The target is a Rap1a immunity protein domain-containing protein from Enterobacterales. Its binding site is a mostly helical surface, where methionine, leucine and tyrosine side chains lie among charged and polar ones.

Target sequence: MSGEKFLAAWLAKDNEQEQLKANMYLLGVMDATEGKSWCGYTVALPGSLRESIYSYFRKLPENRKKEAAVSLITEALAQDLPCKKGVQP

Starting design, a 63-residue minibinder: MKDFFEMSKEERLEAYKETLEEVAKEEGMSTEELLKMAEEDLKKNGIKNYSEESVMGYAMYFN

A model of the two together, with the target as the first chain:
Amino acid sequence: MSGEKFLAAWLAKDNEQEQLKANMYLLGVMDATEGKSWCGYTVALPGSLRESIYSYFRKLPENRKKEAAVSLITEALAQDLPCKKGVQP
Amino acid sequence: MKDFFEMSKEERLEAYKETLEEVAKEEGMSTEELLKMAEEDLKKNGIKNYSEESVMGYAMYFN
């Protein structure tokens, strides 16, 4: 799924089931990428994480919003919660 | 409504199972097929160190 579709589902205030599925997807991506692209073992508050991801998506150029959601979420997390050394640019 | 990230582990596990069955039904496949496709998509994105719980969450929107 694209980043823009993920964001639309995640913010679908009048569709609780879509929001639930979007949150489940997000947690799955986080669990699958933690320790490689980003590290949250020190602090990973849910509210702070959501704001980081939202802020990252808001700043994206339009041509990037169509990229895979898994990649964009990972980039957003890596920006605020980089691993100390493990990840090579 | 309630934020999924604020749920207890037990609440999240139940939600995963219920929602996975619903998604699989909507897609016209078994939960096993859905999880397998999600795992393959994770691999295509270079992600190999995932858990079974990670795959369940990822399967919600992989298509």
């Amino acid at each position: 799924m694209s980043g823009e579709k993920f964001l639309a589902a995640w913010l679908a205030k009048d569709n609780e089931q879509e929001q639930l599925k979007a949150n489940m997807y997000l947690l799955g991506v986080m669990d699958a990428t933690e320790g490689k692209s980003w590290c949250g073992y020190t602090v990973a508050l849910p509210g702070s994480l959501r704001e980081s991801i939202y802020s990252y998506f808001r700043k994206l150029p339009e041509n990037r919003k169509k990229e895979a959601a898994v990649s964009l979420i990972t980039e957003a997390l890596a920006q605020d919660l980089p691993c100390k050394k493990g990840v090579q640019p | 409504m309630k934020d999924f990230f604020e749920m207890s582990k037990e609440e999240r596990l139940e939600a995963y199972k219920e929602t996975l069955e619903e998604v699989a039904k909507e897609e016209g496949m078994s939960t096993e097929e859905l999880l397998k496709m999600a795992e393959e998509d994770l691999k295509k994105n270079g992600i190999k160190n995932y858990s079974e719980e990670s795959v369940m969450g990822y399967a919600m929107y992989f298509n």

All structures and binding effects described here are computed, not measured. Each variant is made from the best design so far, called the parent, and is compared with it. Changes are always in the binder, and the target's residues are identified as such.

## Variant 1: Gly57Pro

Gly57, in helix 3, makes a backbone-to-backbone hydrogen bond with target Tyr25. In predicted binding, the Gly57Pro variant underperforms the parent and is dropped. Proline rests against target Met24 and Gly28, but the hydrogen bond disappears. Its rigid ring, which leaves no amide hydrogen, probably disturbs the close approach of the two backbones.

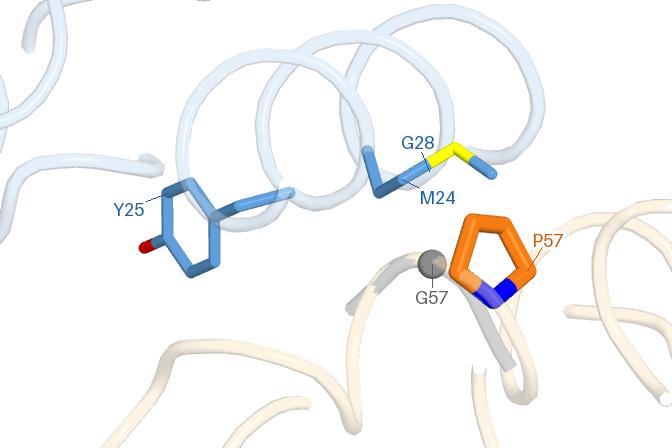
Gly57Pro, with the old residue in gray, the new one in orange, and target Met24, Tyr25 and Gly28 in blue. Only one of the repeated predictions is pictured each time, with dashes for its possible hydrogen bonds; some don't hold up in repeat predictions, and the text doesn't count them.

## Variant 2: Asn49Asp

The loop residue Asn49 only grazes target Asp31, Ala32 and Lys36. The Asn49Asp change increases the binder's predicted affinity and is carried forward. Aspartate is about the size of asparagine but negatively charged, and it forms a salt bridge with target Lys36. That pairing likely turns a marginal contact into a useful one.

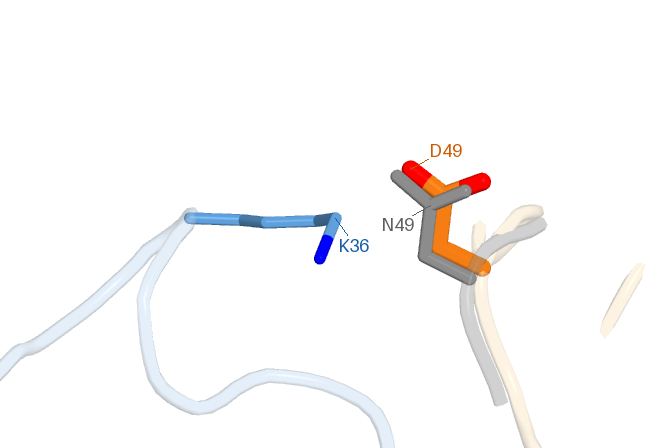
Asn49Asp beside target Lys36.

## Variant 3: Met1Val and Tyr16Ser

The binder's Met1 touches target Leu20, while Tyr16, in helix 1, lies against target Met24. With Met1Val and Tyr16Ser, the binder is expected to bind far less readily, so the parent stays. Valine finds no stable contact, and serine hardly reaches target Met24. Losing the aromatic ring is a plausible cause, though this pair cannot separate the two effects.

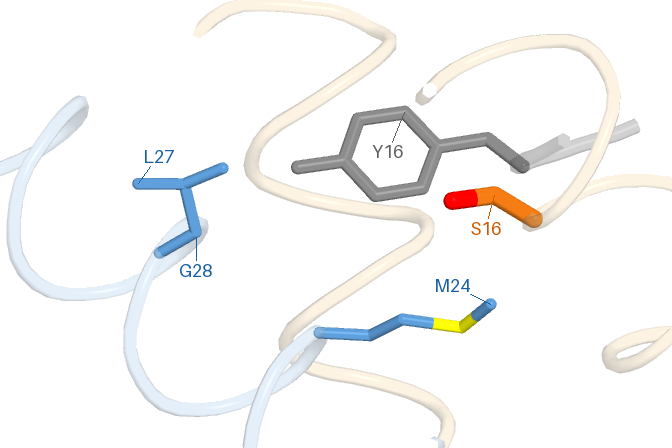
Tyr16Ser near target Met24, Leu27 and Gly28.

## Variant 4: Thr19Met and Val55Ala

Thr19, in helix 1, contacts target Met24, whereas Val55, in helix 3, has no lasting target contact. The variant's predicted affinity is roughly maintained, and neither change is kept. Methionine additionally reaches target Leu20, and alanine makes no stable contact. The extra packing may be worth little, or Val55Ala may offset it.

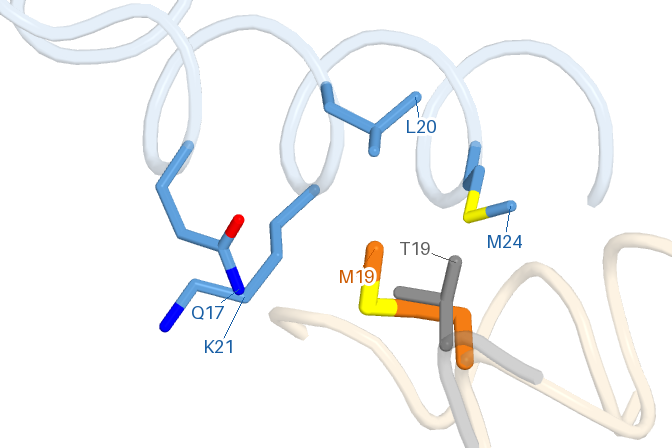
Thr19Met with target Gln17, Leu20, Lys21 and Met24.

## Variant 5: Tyr16Arg and Glu26Gln

Tyr16 covers target Met24, and Glu26, further along helix 1, forms a salt bridge with target Lys21. As a result of Tyr16Arg and Glu26Gln, much predicted affinity is lost, and both are discarded. The variant has no reliable bound structure. Putting a charge on a nonpolar contact and neutralizing a salt bridge could each contribute.

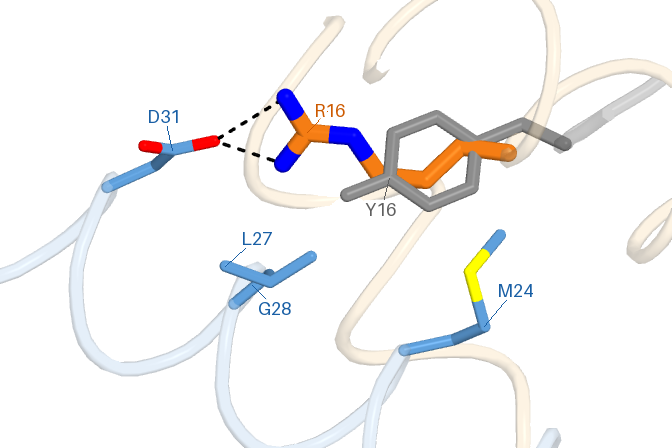
Tyr16Arg near target Met24, Leu27, Gly28 and Asp31.

## Variant 6: Val23Asn and Glu53His

Val23, in helix 1, leans on target Lys21, and Glu53, in helix 3, sits near the like-charged target Asp31. Next to the parent, this variant is predicted to bind worse and is set aside. Yet Asn23 hydrogen-bonds to target Lys21, and His53 to target Asp31. These bonds may not repay the cost of stripping water from polar groups, and Phe62 also loses contact with target Tyr25.

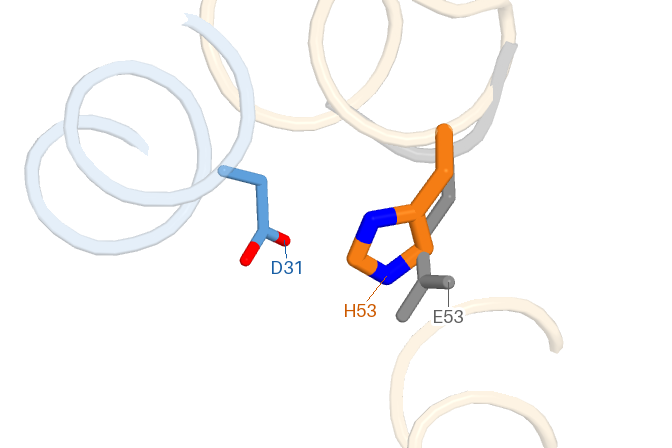
Glu53His beside target Asp31.

## Variant 7: Met1Ser and Phe4Leu

In the binder's N-terminal loop, Met1 touches target Leu20, and Phe4 touches target Met24 and Leu27. This variant's modelled binding outperforms the parent's, and both changes are kept. Ser1 has no stable contact, but Leu4 spans target Leu20, Asn23, Met24 and Leu27. Leucine may fit this largely aliphatic patch better than a flat ring, although neither change is tested alone.

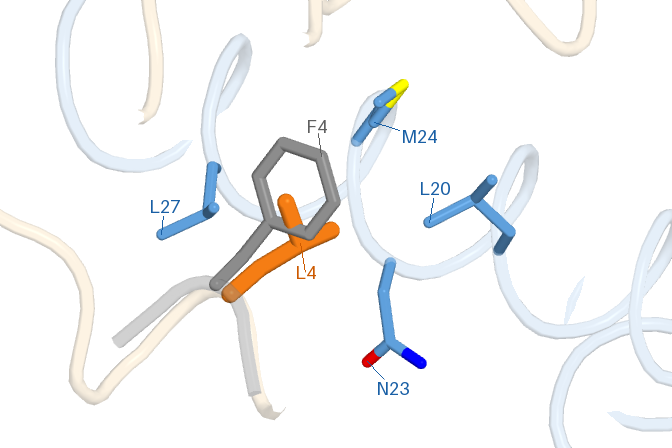
Phe4Leu with target Leu20, Asn23, Met24 and Leu27.

## Variant 8: Tyr16Gly

Tyr16 still rests on target Met24. On its own, the Tyr16Gly change sharply decreases predicted affinity and is rejected. Both position 16 and nearby Thr19 lose their hold on target Met24. The ring appears to be an anchor, consistent with the serine and arginine variants, and glycine may also loosen helix 1.

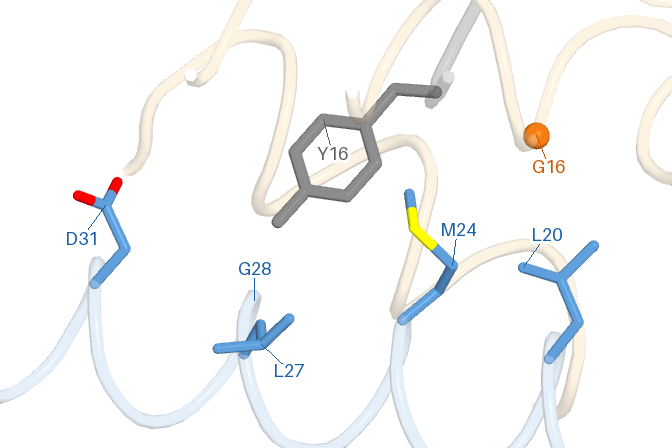
Tyr16Gly near target Leu20, Met24 and Leu27.

## Variant 9: Glu26Asp and Ser54Phe

Glu26 pairs with target Lys21, while Ser54, in helix 3, sits against target Gly28, Asp31 and Ala32. Carrying Glu26Asp and Ser54Phe, the binder is predicted to bind far less readily, and the parent stands. Its placement on the target is uncertain. Aspartate may be too short for the salt bridge, or phenylalanine too bulky for the space serine occupies.

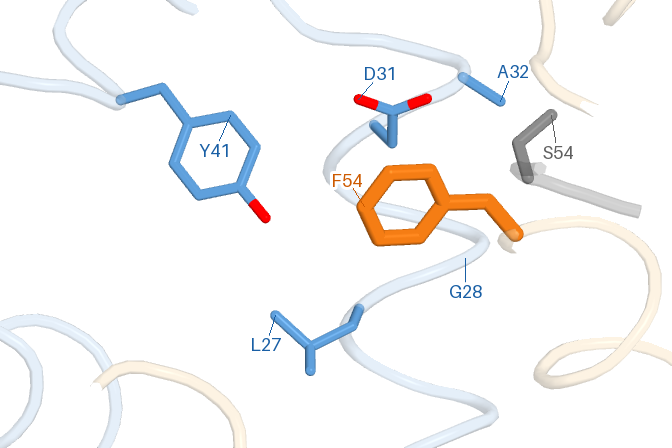
Ser54Phe near target Gly28, Asp31 and Ala32.

## Variant 10: Leu4Met and Tyr58Val

Leu4 covers the patch around target Met24, and Tyr58, in helix 3, contacts target Tyr25, Val29 and Val70. The variant's computed affinity decreases, so it is dropped. Met4 keeps leucine's partners except target Asn23, while Val58 reaches only target Tyr25. The shorter valine probably leaves nonpolar surface uncovered, though Leu4Met may share the cost.

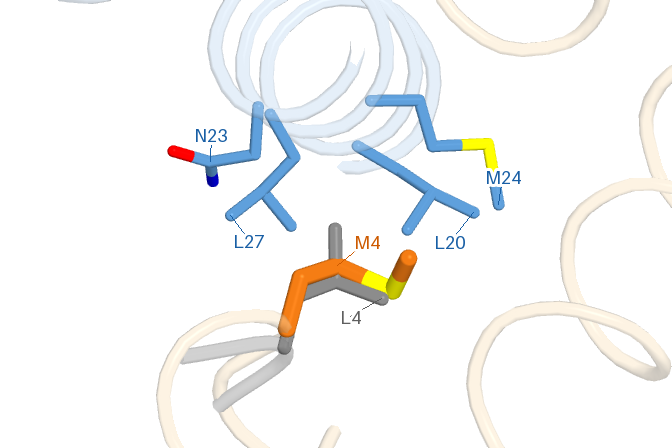
Leu4Met with target Leu20, Asn23, Met24 and Leu27.

## Variant 11: Leu4Ile and Tyr61Asn

Leu4 lies on that same patch, and Tyr61, in the C-terminal loop, touches target Met1, Ala9, Glu18, Lys21 and Tyr25. With Leu4Ile and Tyr61Asn, predicted affinity is neither clearly gained nor lost, and the parent remains. Ile4 gives up target Leu20, and Asn61 retains only target Met1 and Tyr25. The tyrosine's broad contact may contribute less than its extent suggests.

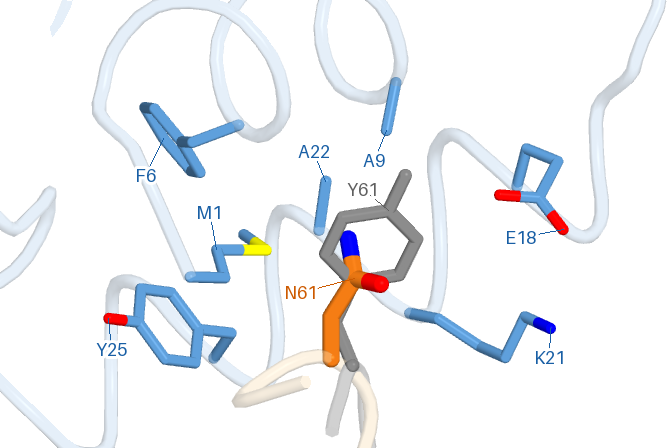
Tyr61Asn with target Met1, Ala9, Glu18, Lys21 and Tyr25.

## Variant 12: Thr19Met and Gly57Ala

Thr19 touches target Met24, and Gly57 shares a backbone hydrogen bond with target Tyr25. Next to the parent, this variant is predicted to bind better, and both changes are adopted. Met19 extends across target Gln17, Leu20, Lys21 and Met24. Alanine, unlike proline, preserves the hydrogen bond and may steady helix 3. Since Thr19Met brings no gain alongside Val55Ala, the benefit may come from Ala57 or from the combination.

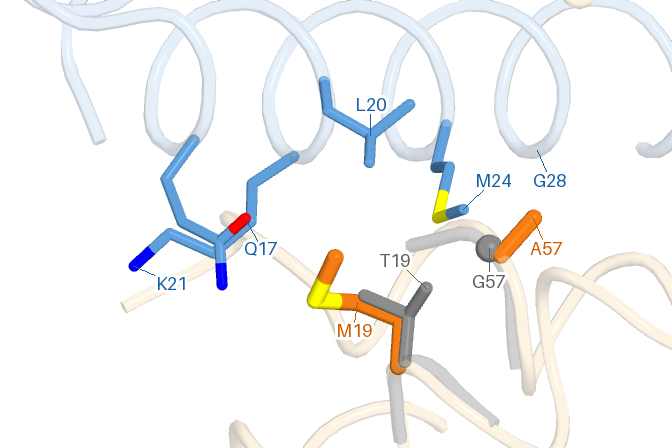
Thr19Met and Gly57Ala with target Gln17, Leu20, Lys21, Met24 and Gly28.

## Variant 13: Tyr61Gly

Tyr61 has the same broad contacts in this parent, plus a hydrogen bond to target Glu18. The Tyr61Gly variant's predicted binding roughly parallels the parent's, and the change is not kept. Gly61 makes only a backbone hydrogen bond with target Met1. Together with the asparagine variant, this suggests that the ring adds little net benefit.

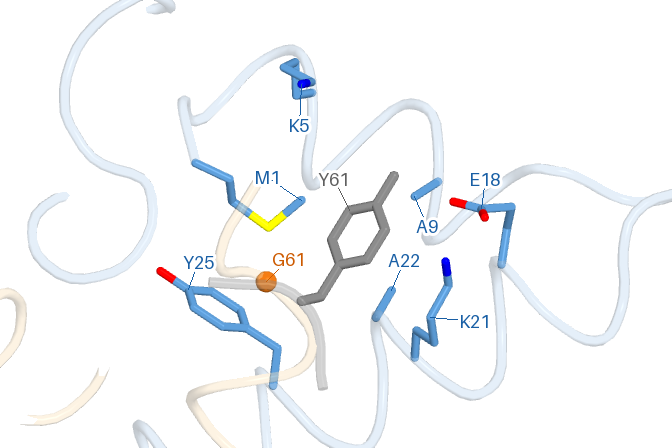
Tyr61Gly near target Met1, Glu18, Lys21 and Tyr25.

## Variant 14: Phe5Tyr and Tyr58Thr

Phe5, in the N-terminal loop, nestles among target Asn23, Leu26, Leu27, Met30, Pro46 and Arg50. Tyr58 meets target Tyr25, Val29 and Val70. Together, Phe5Tyr and Tyr58Thr greatly decrease predicted affinity and are discarded. No dependable bound arrangement emerges. A hydroxyl may be unwelcome in Phe5's mostly nonpolar surroundings, and threonine, like valine, may be too small at position 58.

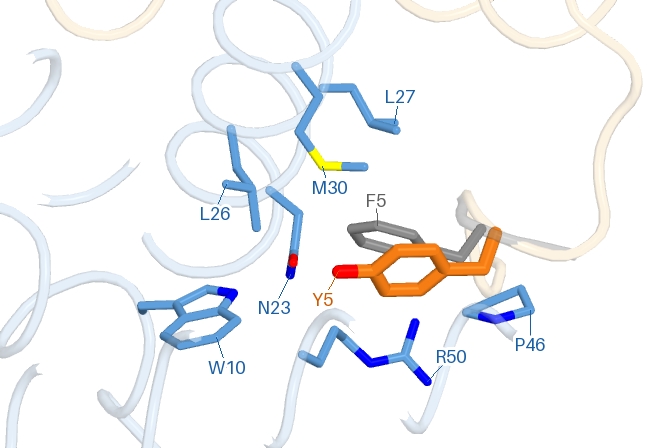
Phe5Tyr laid onto the parent's pose, with target Asn23, Leu26, Leu27, Met30, Pro46 and Arg50.

## Variant 15: Glu26Gln and Ala57Arg

Glu26 pairs with target Lys21, and Ala57 bonds to the backbone of target Tyr25. With Glu26Gln and Ala57Arg, the binder is expected to bind much less readily, so neither is retained. The complex cannot be modelled with confidence. Arginine probably crowds the closely approaching helices, and losing the charge at position 26 may add to the cost.

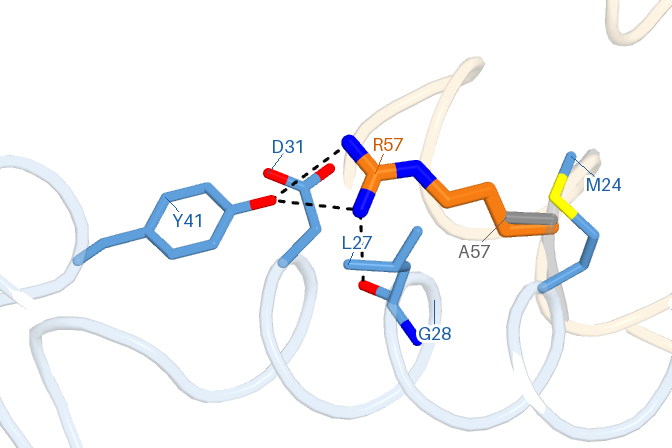
Ala57Arg near target Met24, Leu27, Gly28 and Asp31.

## Variant 16: Asn45His and Ser54Glu

Asn45, in helix 2, touches target Val70, and Ser54 touches target Asp31 and Ala32. The variant's predicted affinity increases, making it the new parent. His45 reaches target Ala68 as well as Val70, and the backbone of Lys48 gains a hydrogen bond to target Lys36. Glu54 keeps serine's contacts but brings a like charge near target Asp31. Wider histidine packing or glutamate's preference for helices may outweigh that repulsion.

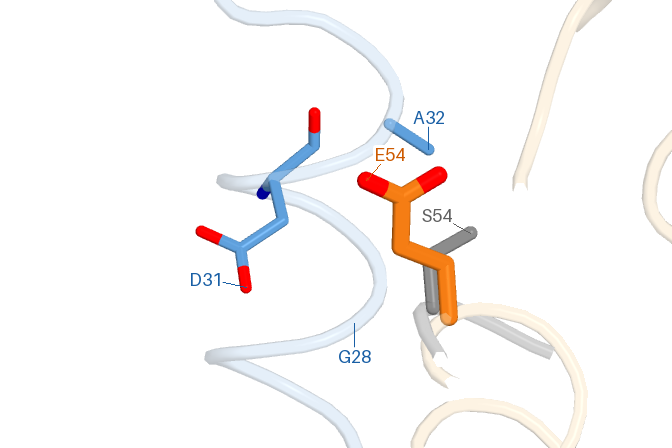
Ser54Glu with target Gly28, Asp31 and Ala32.

## Variant 17: Ser1Lys

Ser1, at the binder's tip, just brushes target Glu16. As a result of Ser1Lys, predicted affinity is lost, and serine stays. Lysine forms no lasting contact despite the nearby opposite charge, perhaps because the chain end is mobile. The contacts do not explain the decline.

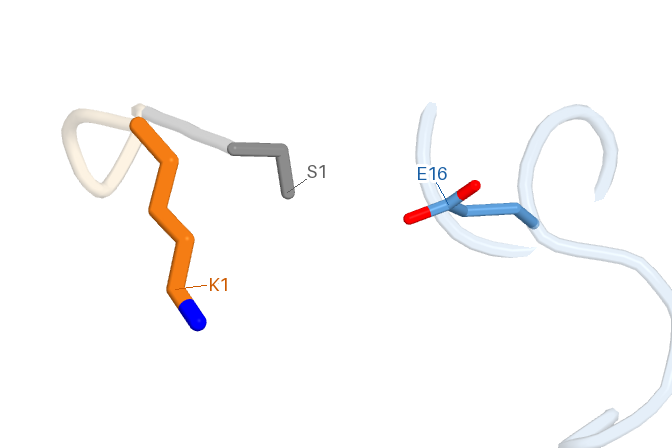
Ser1Lys near target Glu16.

## Variant 18: Glu54Ile

Glu54 lies against target Ala32 and the negatively charged target Asp31. Next to the parent, the Glu54Ile variant is predicted to bind far worse and is rejected. It has no trustworthy placement, even with the repulsion removed. Serine and glutamate both fit here, while the isoleucine and phenylalanine variants fare poorly, suggesting that this spot disfavors nonpolar bulk.

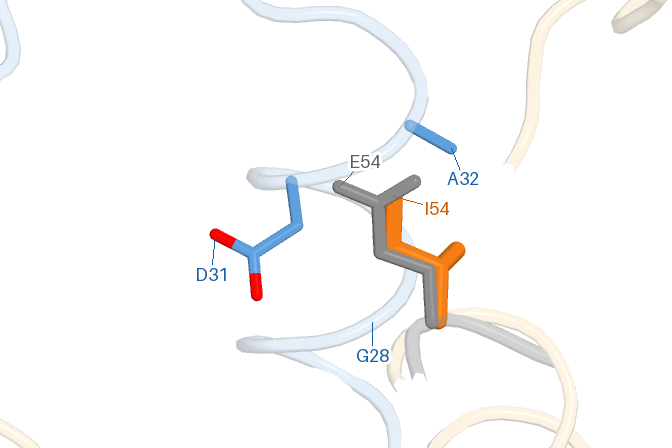
Glu54Ile near target Gly28, Asp31 and Ala32.

## Variant 19: Phe62Leu

Phe62, in the C-terminal loop, rests on target Tyr25 and shares a backbone hydrogen bond with target Met1. In computed binding, the Phe62Leu variant underperforms the parent and is not kept. Leucine loses both interactions and only skims target Met1. Contact between the aromatic rings probably helps hold this tail in place.

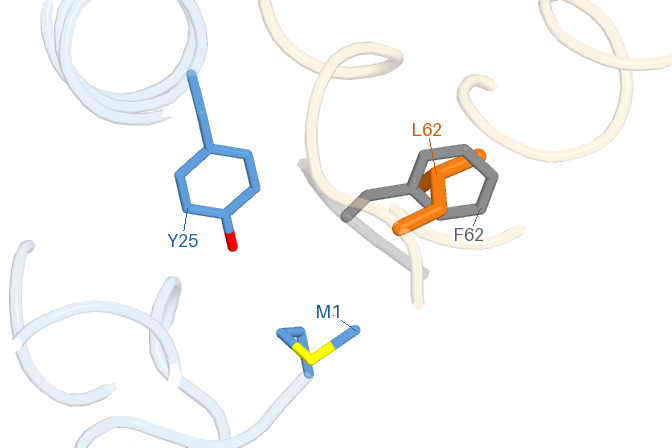
Phe62Leu with target Met1 and Tyr25.

## What the predictions favor

The best design is variant 16, with a confidently modelled interface and far better predicted binding than the start. It carries Met1Ser, Phe4Leu, Thr19Met, Asn45His, Asn49Asp, Ser54Glu and Gly57Ala.

Final sequence: SKDLFEMSKEERLEAYKEMLEEVAKEEGMSTEELLKMAEEDLKKHGIKDYSEEEVMAYAMYFN

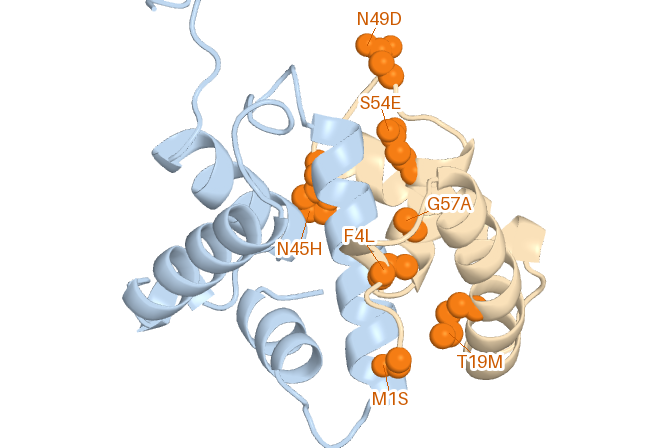
The final complex, with the target in pale blue, the binder in pale orange, and side chains that differ from the start as orange spheres.

The predictions favor nonpolar cover over the target surface around Met24, Tyr25 and Leu27. Single changes support aromatic rings at binder positions 16 and 62. Paired changes suggest, less firmly, keeping Phe5 and Tyr58, with leucine at position 4, methionine at 19 and histidine at 45. Position 61 is tolerant despite its many neighbors.

Around this core, the predictions favor acidic side chains facing the target's lysines: Asp49 for target Lys36 and probably Glu26 for target Lys21. Position 57 suits a small residue that preserves the backbone hydrogen bond, and position 54 suits a polar one such as serine or glutamate. They argue against proline or arginine at 57, bulky nonpolar residues at 54, lysine at 1, and small replacements for the rings at 16 and 58.